The target is the Peptidase M15A C-terminal domain-containing protein from Candidatus Aminicenantes bacterium.

Target sequence: MKLKHGVSIAGCNKEILVAKDVAEKLWKTNGQELVITAGTETPAVHKENSRHAYGDALDLRIKYFNVEVQVEVAEKLQAILFTISDRYYVKLHGSHIHVQWK

Starting minibinder sequence: NIIKDFKKIYEKIKKSNNEKSFKKYKKELKKLYKKYRKPIYKIFRAPQRPGPGGGGGKKAEKLQDEILDWLIKLVTVIKSKEKKFKKKKKKKKQ

Folding the sequences together gives this model.
Amino acid sequence: MKLKHGVSIAGCNKEILVAKDVAEKLWKTNGQELVITAGTETPAVHKENSRHAYGDALDLRIKYFNVEVQVEVAEKLQAILFTISDRYYVKLHGSHIHVQWK
Amino acid sequence: NIIKDFKKIYEKIKKSNNEKSFKKYKKELKKLYKKYRKPIYKIFRAPQRPGPGGGGGKKAEKLQDEILDWLIKLVTVIKSKEKKFKKKKKKKKQ
């Protein structure tokens, strides 16, 4: 697992670290090292960013996957996390996957 | 027991060669997920480092990893079978 320059996971809550571990293992099955592109370094000045700042959300790099694989890993990540808890939320964006603990 | 049940249903899904049997075993898997949801949640919430008693975190970490391996195997085989049986020439919205 790698962090994009300037990204921090310090202060992440256990539930989102579980999601990170799931994503890391899932990315590895696709031959890819997970890169985290947003974490707790995100300022809590905007409502959409407050989950990151409080340690309840992470953004995951997907650019190294083609679009079909991006969709597939997002769906797999959501399905796996849902077997653990229904409080996980996964959303596929154009440049990343957003994972959060509600 | 949870690993044994997941292995058994994985083999049934992997061996399914038609949509009817696949859907049947997919329903069985959903029942297993409901049966084991609380135990799975407790396993993943277990401390990675031991509390006052010490020592326990390594066993929980190993069990978490094994369960995760099987969850990945299960979701992967399901997606593979869904692609196989979900033929595009039979369009839903015609």
């Amino acid at each position: 697992m790698k962090l994009k320059h300037g990204v921090s996971i310090a202060g992440c809550n256990k539930e989102i670290l579980v999601a990170k571990d799931v994503a890391e293992k899932l990315w590895k099955t696709n031959g890819q090292e997970l890169v985290i592109t947003a974490g707790t370094e995100t300022p809590a000045v905007h409502k959409e960013n407050s989950r990151h700042a409080y340690g309840d959300a992470l953004d995951l790099r997907i650019k190294y996957f083609n679009v079909e694989v991006q969709v597939e890993v997002a769906e797999k990540l959501q399905a796996i996390l849902f077997t653990i808890s229904d409080r996980y939320y996964v959303k596929l964006h154009g440049s990343h996957i957003h994972v959060q603990w509600k | 027991n949870i690993i044994k049940d997941f292995k058994k249903i994985y083999e049934k899904i992997k061996k399914s060669n038609n949509e009817k049997s696949f859907k049947k075993y997919k329903k069985e898997l959903k029942k297993l997920y409901k049966k084991y949801r609380k135990p799975i949640y407790k396993i993943f919430r277990a401390p990675q480092r031991p509390g006052p008693g010490g020592g326990g975190g390594k066993k929980a970490e190993k069990l978490q990893d094994e369960i995760l391996d099987w969850l990945i195997k299960l979701v992967t085989v399901i997606k593979s079978k869904e692609k196989k049986f979900k033929k595009k020439k039979k369009k839903k919205k015609q």

All structures and binding outcomes here are predictions drawn from modeled interfaces, and none has been measured.

## Variant 1: P47S, D65H, L68R

Together, P47S, D65H and L68R are predicted to impair binding severely. The model cannot place this variant reliably, so only the old contacts can guide us. On the binder's helix 3, Asp65 forms a salt bridge with target Lys25, and Leu68 rests against target Val22 and Lys25; on helix 2, Pro47 just grazes target Lys14. Removing an acid and adding an arginine beside Lys25 could be costly, though the three effects cannot be separated. The starting design remains the running best.

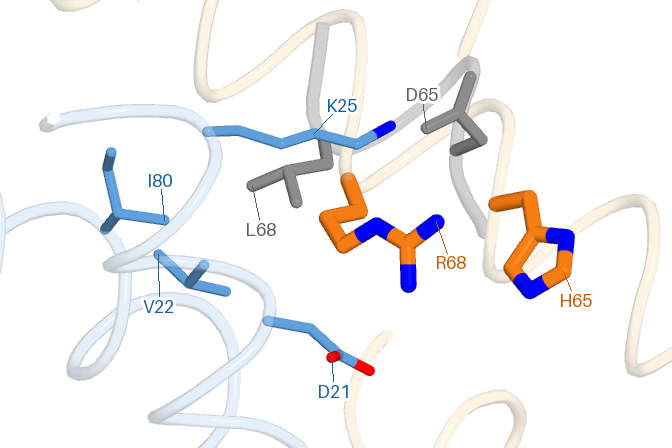
L68R and D65H near target Asp21, Val22, Lys25 and Ile80, with old side chains in gray, new ones in orange and target residues in blue. In every panel, a dashed line is a polar contact in that particular model; some don't hold up in repeat predictions, and the text doesn't count them.

## Variant 2: A46V, I72L, K83L

Combining A46V, I72L and K83L gives a predicted loss. In helix 3, Leu72 trades the isoleucine's contact with target Lys25 for target Leu26 and Ile80, while Leu83 gives up the lysine's salt bridges to target Glu68 and Glu72. Val46, in helix 2, loses the alanine's faint touch on target Lys14. Either helix 3 substitution could contribute, and none of the three is kept.

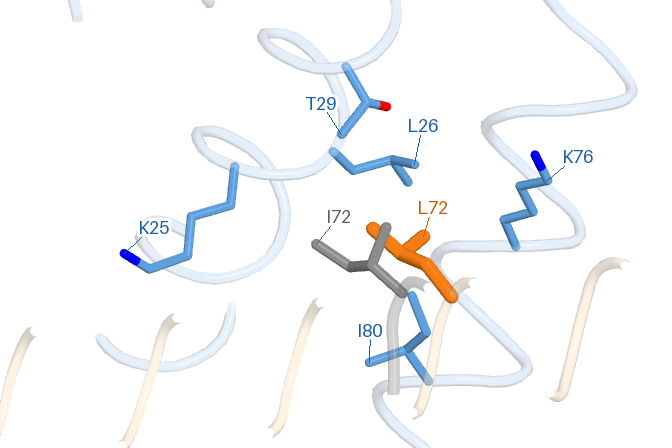
I72L with target Lys25, Leu26, Thr29, Lys76 and Ile80.

## Variant 3: Y41I

On its own, Y41I is predicted to weaken binding sharply. The binder's Tyr41 extends from helix 2 to lie against target Trp101, whereas isoleucine only brushes target Ile84. The hydrogen bond from binder Arg37 to the backbone of target Phe82 also disappears, and new helix 3 contacts with target Asp21 and Lys25 do not compensate. A short, branched side chain probably lacks the reach and flat face needed here, and Tyr41 stays.

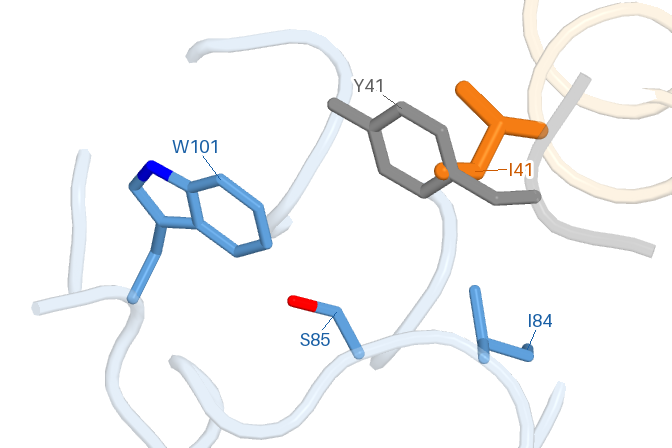
Y41I with target Ile84, Ser85 and Trp101.

## Variant 4: R45E, P47D, L68M

The set R45E, P47D and L68M is predicted to impair binding. Reversing the charge at binder position 45 removes the salt bridge to target Glu15, leaving the glutamate against target Lys14. Binder Asp47 puts another negative charge close to target Asp21. Met68 preserves the leucine's contacts and adds target Ile80, but binder Phe44 loses target Ile84. The two acids are plausible culprits, although neither is tested alone. The running best is unchanged.

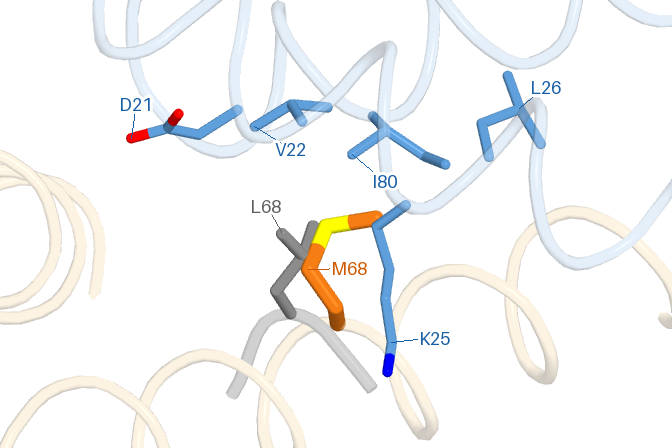
L68M with target Asp21, Val22, Lys25, Leu26 and Ile80.

## Variant 5: F44Y

F44Y brings a large predicted loss. Either ring sits against target Val18 and Ile84 from the binder's helix 2, and binder Ile72 even gains target Thr29, so the contacts do not explain the result. One possibility is that the added hydroxyl is forced into a hydrophobic site with no hydrogen-bonding partner. Phe44 is retained.

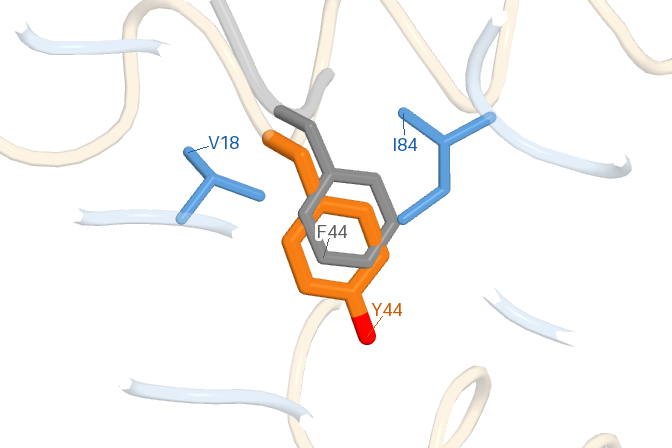
F44Y with target Val18 and Ile84.

## Variant 6: L68W, K79N, K83L

With L68W, K79N and K83L, binding is predicted to weaken greatly. No dependable bound arrangement emerges. All three lie on helix 3: tryptophan is much bulkier than the leucine that fits against target Val22 and Lys25, and the other two remove the lysines that pair with target Glu68, Glu72 and Glu75. Crowding, lost charge pairing or both may be responsible. The variant is dropped.

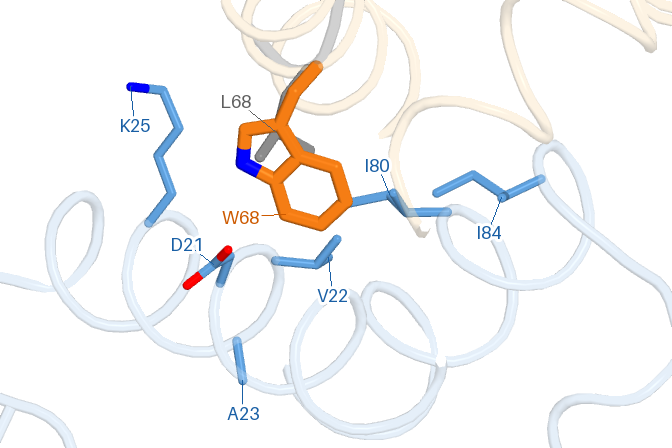
L68W, with the variant laid onto the earlier design's pose, near target Asp21, Val22, Ala23, Lys25, Ile80 and Ile84.

## Variant 7: I72L

Taken alone, I72L is predicted to impair binding heavily. The binder's leucine keeps the contact with target Lys25 and adds Leu26 and Ile80, so the loss is not evident from the contacts. Isoleucine's branching may simply fit this surface better. The substitution could account for the setback in variant 2, though that loss is smaller for reasons that are unclear. Ile72 stays.

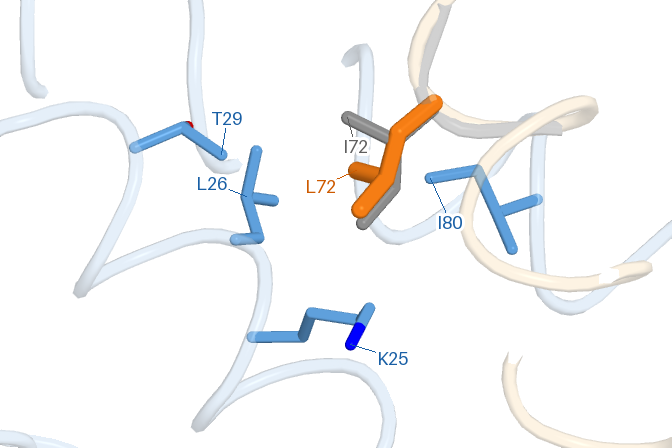
I72L with target Lys25, Leu26, Thr29 and Ile80.

## Variant 8: K79Y

K79Y is predicted to improve binding. The binder's Lys79, on helix 3, forms a salt bridge with target Glu75 and leans on target Lys76; the tyrosine lies against Glu72 and Lys76 instead. The gain comes despite losing that bridge and the one from binder Lys83 to target Glu72. A broad ring covering the aliphatic stems of these charged residues seems to be worth more than exposed ion pairs. This becomes the running best.

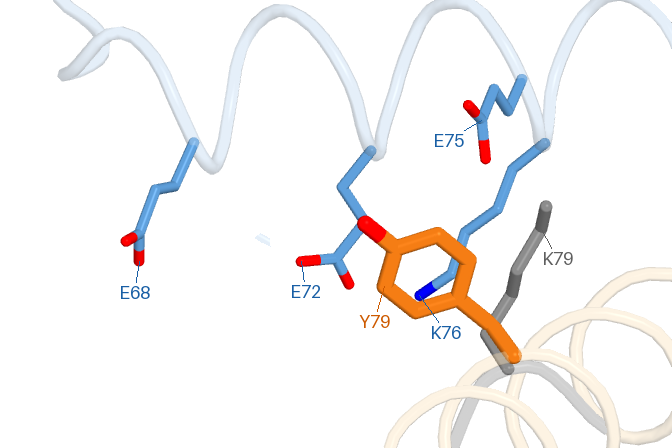
K79Y with target Glu68, Glu72, Glu75 and Lys76.

## Variant 9: Y41F, D69T, L71S

Introducing Y41F, D69T and L71S produces a steep predicted loss. Binder Phe41 keeps the tyrosine's contacts with target Ser85 and Trp101. On helix 3, Thr69 cannot reproduce the aspartate's salt bridge to target Lys25, and Ser71 still meets target Ile80 but no longer Thr83. A small polar residue against Ile80 is a reasonable suspect, though the missing charge or tyrosine hydroxyl may also matter. None is carried forward.

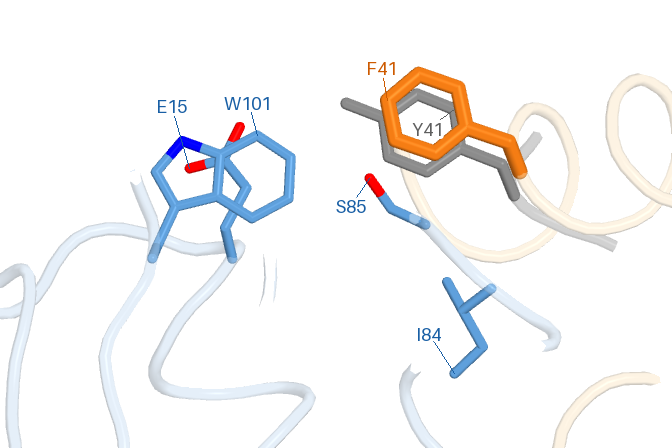
Y41F with target Glu15, Ile84, Ser85 and Trp101.

## Variant 10: P50K

P50K leaves predicted binding about the same. Position 50 lies in the binder's loop between helices 2 and 3, and neither proline nor lysine engages the target consistently. Binder Tyr41 loses its contact with target Ser85 at no apparent cost. The running best keeps Pro50.

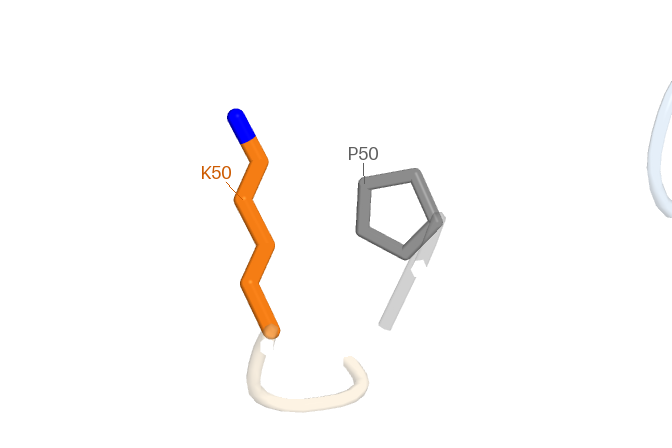
P50K, with the old binder laid onto the new pose and no target residue close enough to be drawn.

## Variant 11: D69Y

With D69Y, there is no appreciable predicted change. The salt bridge from binder Asp69 to target Lys25 goes, and the tyrosine finds no lasting partner. That bridge appears dispensable here, perhaps because binder Asp65, one helical turn away, still pairs with the same lysine. This also makes the lost charge a less likely cause in variant 9. Asp69 is retained.

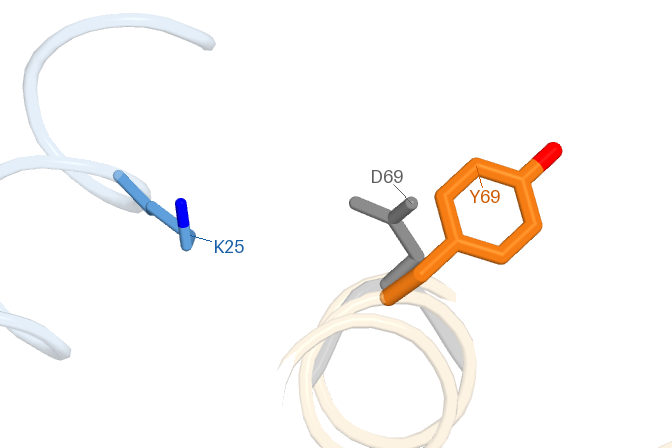
D69Y with target Lys25.

## Variant 12: R37Q, Q64R, V75A

R37Q, Q64R and V75A together are predicted to strengthen binding. On helix 3, Arg64 lies against target Asp21 and forms a salt bridge with it, where the glutamine had no regular partner. On helix 2, Gln37 keeps the hydrogen bond to the backbone of target Phe82 and adds contact with Ile84. Ala75 still meets target Lys76 and Ile80, and its smaller size may let the helix settle closer.

Elsewhere, binder Ile72 reaches target Leu26 and Ile80, and binder Tyr41 gains a hydrogen bond to target Glu15 while leaving Ser85. Binder Asp65 loses its bridge to target Lys25, and binder Tyr79 slips off target Lys76. No single substitution can take the credit, and all three enter the running best.

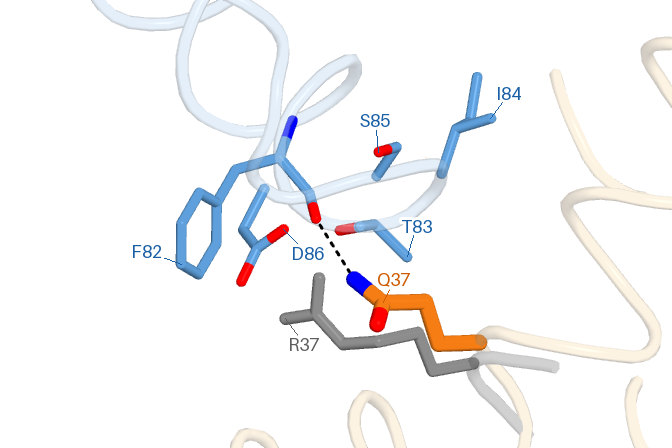
R37Q with target Phe82, Thr83, Ile84, Ser85 and Asp86.

## Variant 13: L68P, L71I, A75L

The combination of L68P, L71I and A75L is predicted to weaken binding drastically. Its position on the target is too uncertain to interpret. Proline removes the leucine facing target Val22 and Lys25 and probably distorts helix 3. Ile71 alters the shape presented to target Ile80 and Thr83, while Leu75 adds bulk where alanine already reaches target Lys76 and Ile80. Any of these could spoil the fit, and the running best stands.

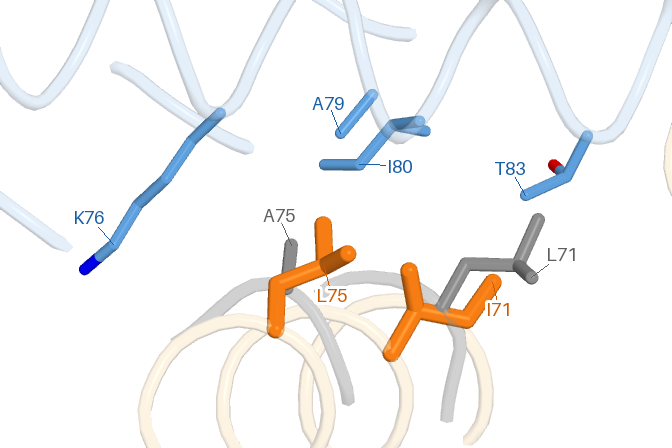
A75L and L71I with target Lys76, Ala79, Ile80 and Thr83.

## Variant 14: R49D

R49D yields a predicted gain. The arginine in the binder's loop has no persistent contact, and the aspartate only skims target Lys14. The larger changes are on helix 2, where Gln48 now rests on target Lys14 and Leu17, and Arg45 reaches target Val18. Meanwhile, binder Gln37 and Leu71 let go of target Ile84 and Thr83, respectively. Replacing a positive charge with a negative one near Lys14 may let the end of helix 2 approach more closely. Asp49 joins the running best.

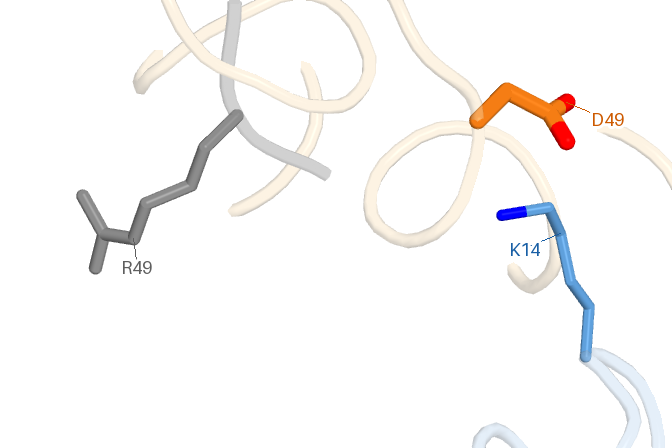
R49D, with the old binder laid onto the new pose, near target Lys14.

## Variant 15: Y33K, Q37R, R64Q

For Y33K, Q37R and R64Q, the result is a large predicted loss. Binder Lys33 keeps the tyrosine's contact with target Thr83 and adds a hydrogen bond. Arg37 restores the bond to the backbone of target Phe82, which Gln37 by now only grazes. But Gln64 abandons target Asp21, binder Phe44 loses target Val22, and binder Arg45 loses target Lys14 and Val18. This fits a useful role for Arg64, although losing the Tyr33 ring could matter too. The variant is set aside.

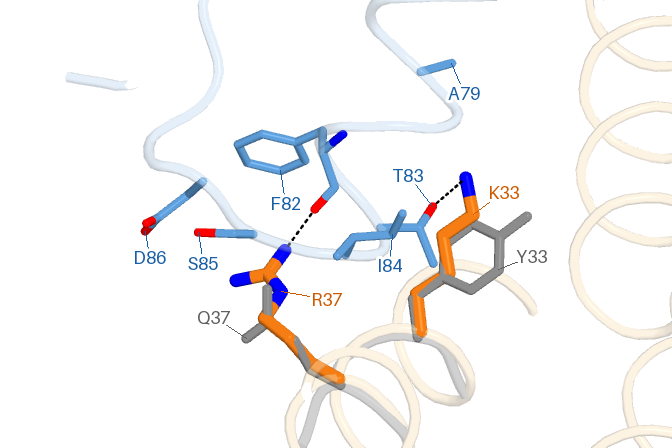
Q37R and Y33K with target Ala79, Phe82, Thr83, Ile84, Ser85 and Asp86.

## Variant 16: S21E

S21E is predicted to be essentially neutral. Neither serine nor glutamate at this position on the binder's helix 2 holds a contact with the target. Binder Gln37 and Leu71 regain target Ile84 and Thr83, respectively, without benefit, suggesting that these contacts are marginal. Ser21 stays.

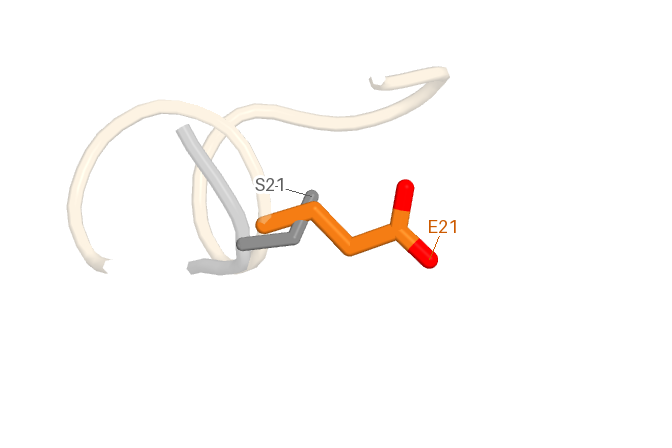
S21E, with no target residue close enough to be drawn.

## Variant 17: Q48V

Predicted binding is little changed by Q48V. At the end of helix 2, valine preserves the glutamine's contacts with target Lys14 and Leu17 but loses its hydrogen bonds to Asp21 and, through the backbone, Lys14. Binder Arg64 also fits less snugly against target Asp21, while binder Gln37 regains target Ile84. Nonpolar contact appears sufficient at position 48, but the running best keeps glutamine.

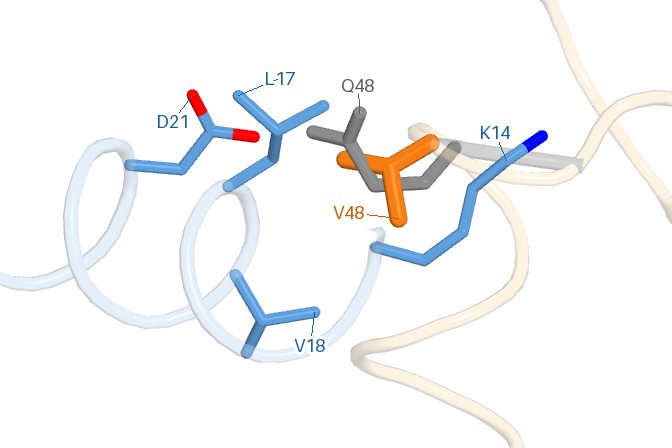
Q48V with target Lys14, Leu17, Val18 and Asp21.

## The overall best design

The overall best is variant 14, which carries R37Q, R49D, Q64R, V75A and K79Y. It is predicted to bind far better than the starting design, with a confidently modeled interface.

Final sequence: NIIKDFKKIYEKIKKSNNEKSFKKYKKELKKLYKKYQKPIYKIFRAPQDPGPGGGGGKKAEKLRDEILDWLIKLATVIYSKEKKFKKKKKKKKQ

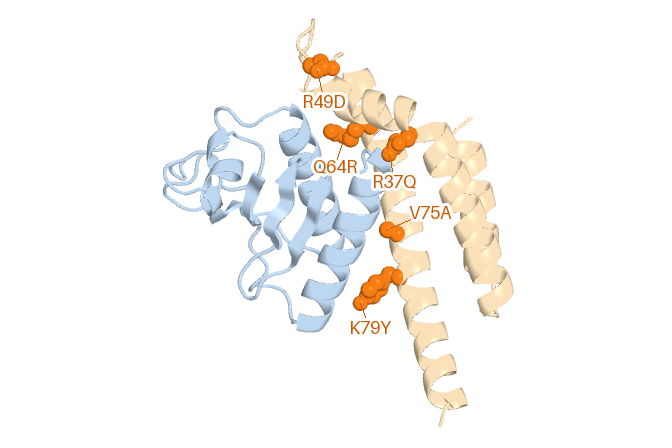
The whole final complex, with the target in pale blue, the binder in pale orange and side chains that differ from the start as orange spheres.

## What this target wants

The predictions favor a closely fitted hydrophobic core presented by binder helices 2 and 3. Phe44 covers target Val18, Val22 and Ile84, and Ile72 meets target Lys25, Leu26, Thr29 and Ile80; even tyrosine at 44 or leucine at 72 brings a large predicted loss. Position 41 prefers tyrosine to isoleucine, and in the final model its hydroxyl can hydrogen-bond to target Glu15. Leucines at 68 and 71 and a small residue at 75 complete the core, though the evidence for these comes from combined substitutions.

At the rim, the predictions favor tyrosine at binder position 79, against target Glu72 and Glu75, and aspartate at 49, near target Lys14. Less directly, they support arginines at 45 and 64 facing target Glu15 and Asp21. Binder positions 21, 48, 50 and 69 tolerate the substitutions tried. The changes to avoid are reshaping the core, putting proline, charge or much greater bulk at position 68, and placing acids beside target Glu15 or Asp21.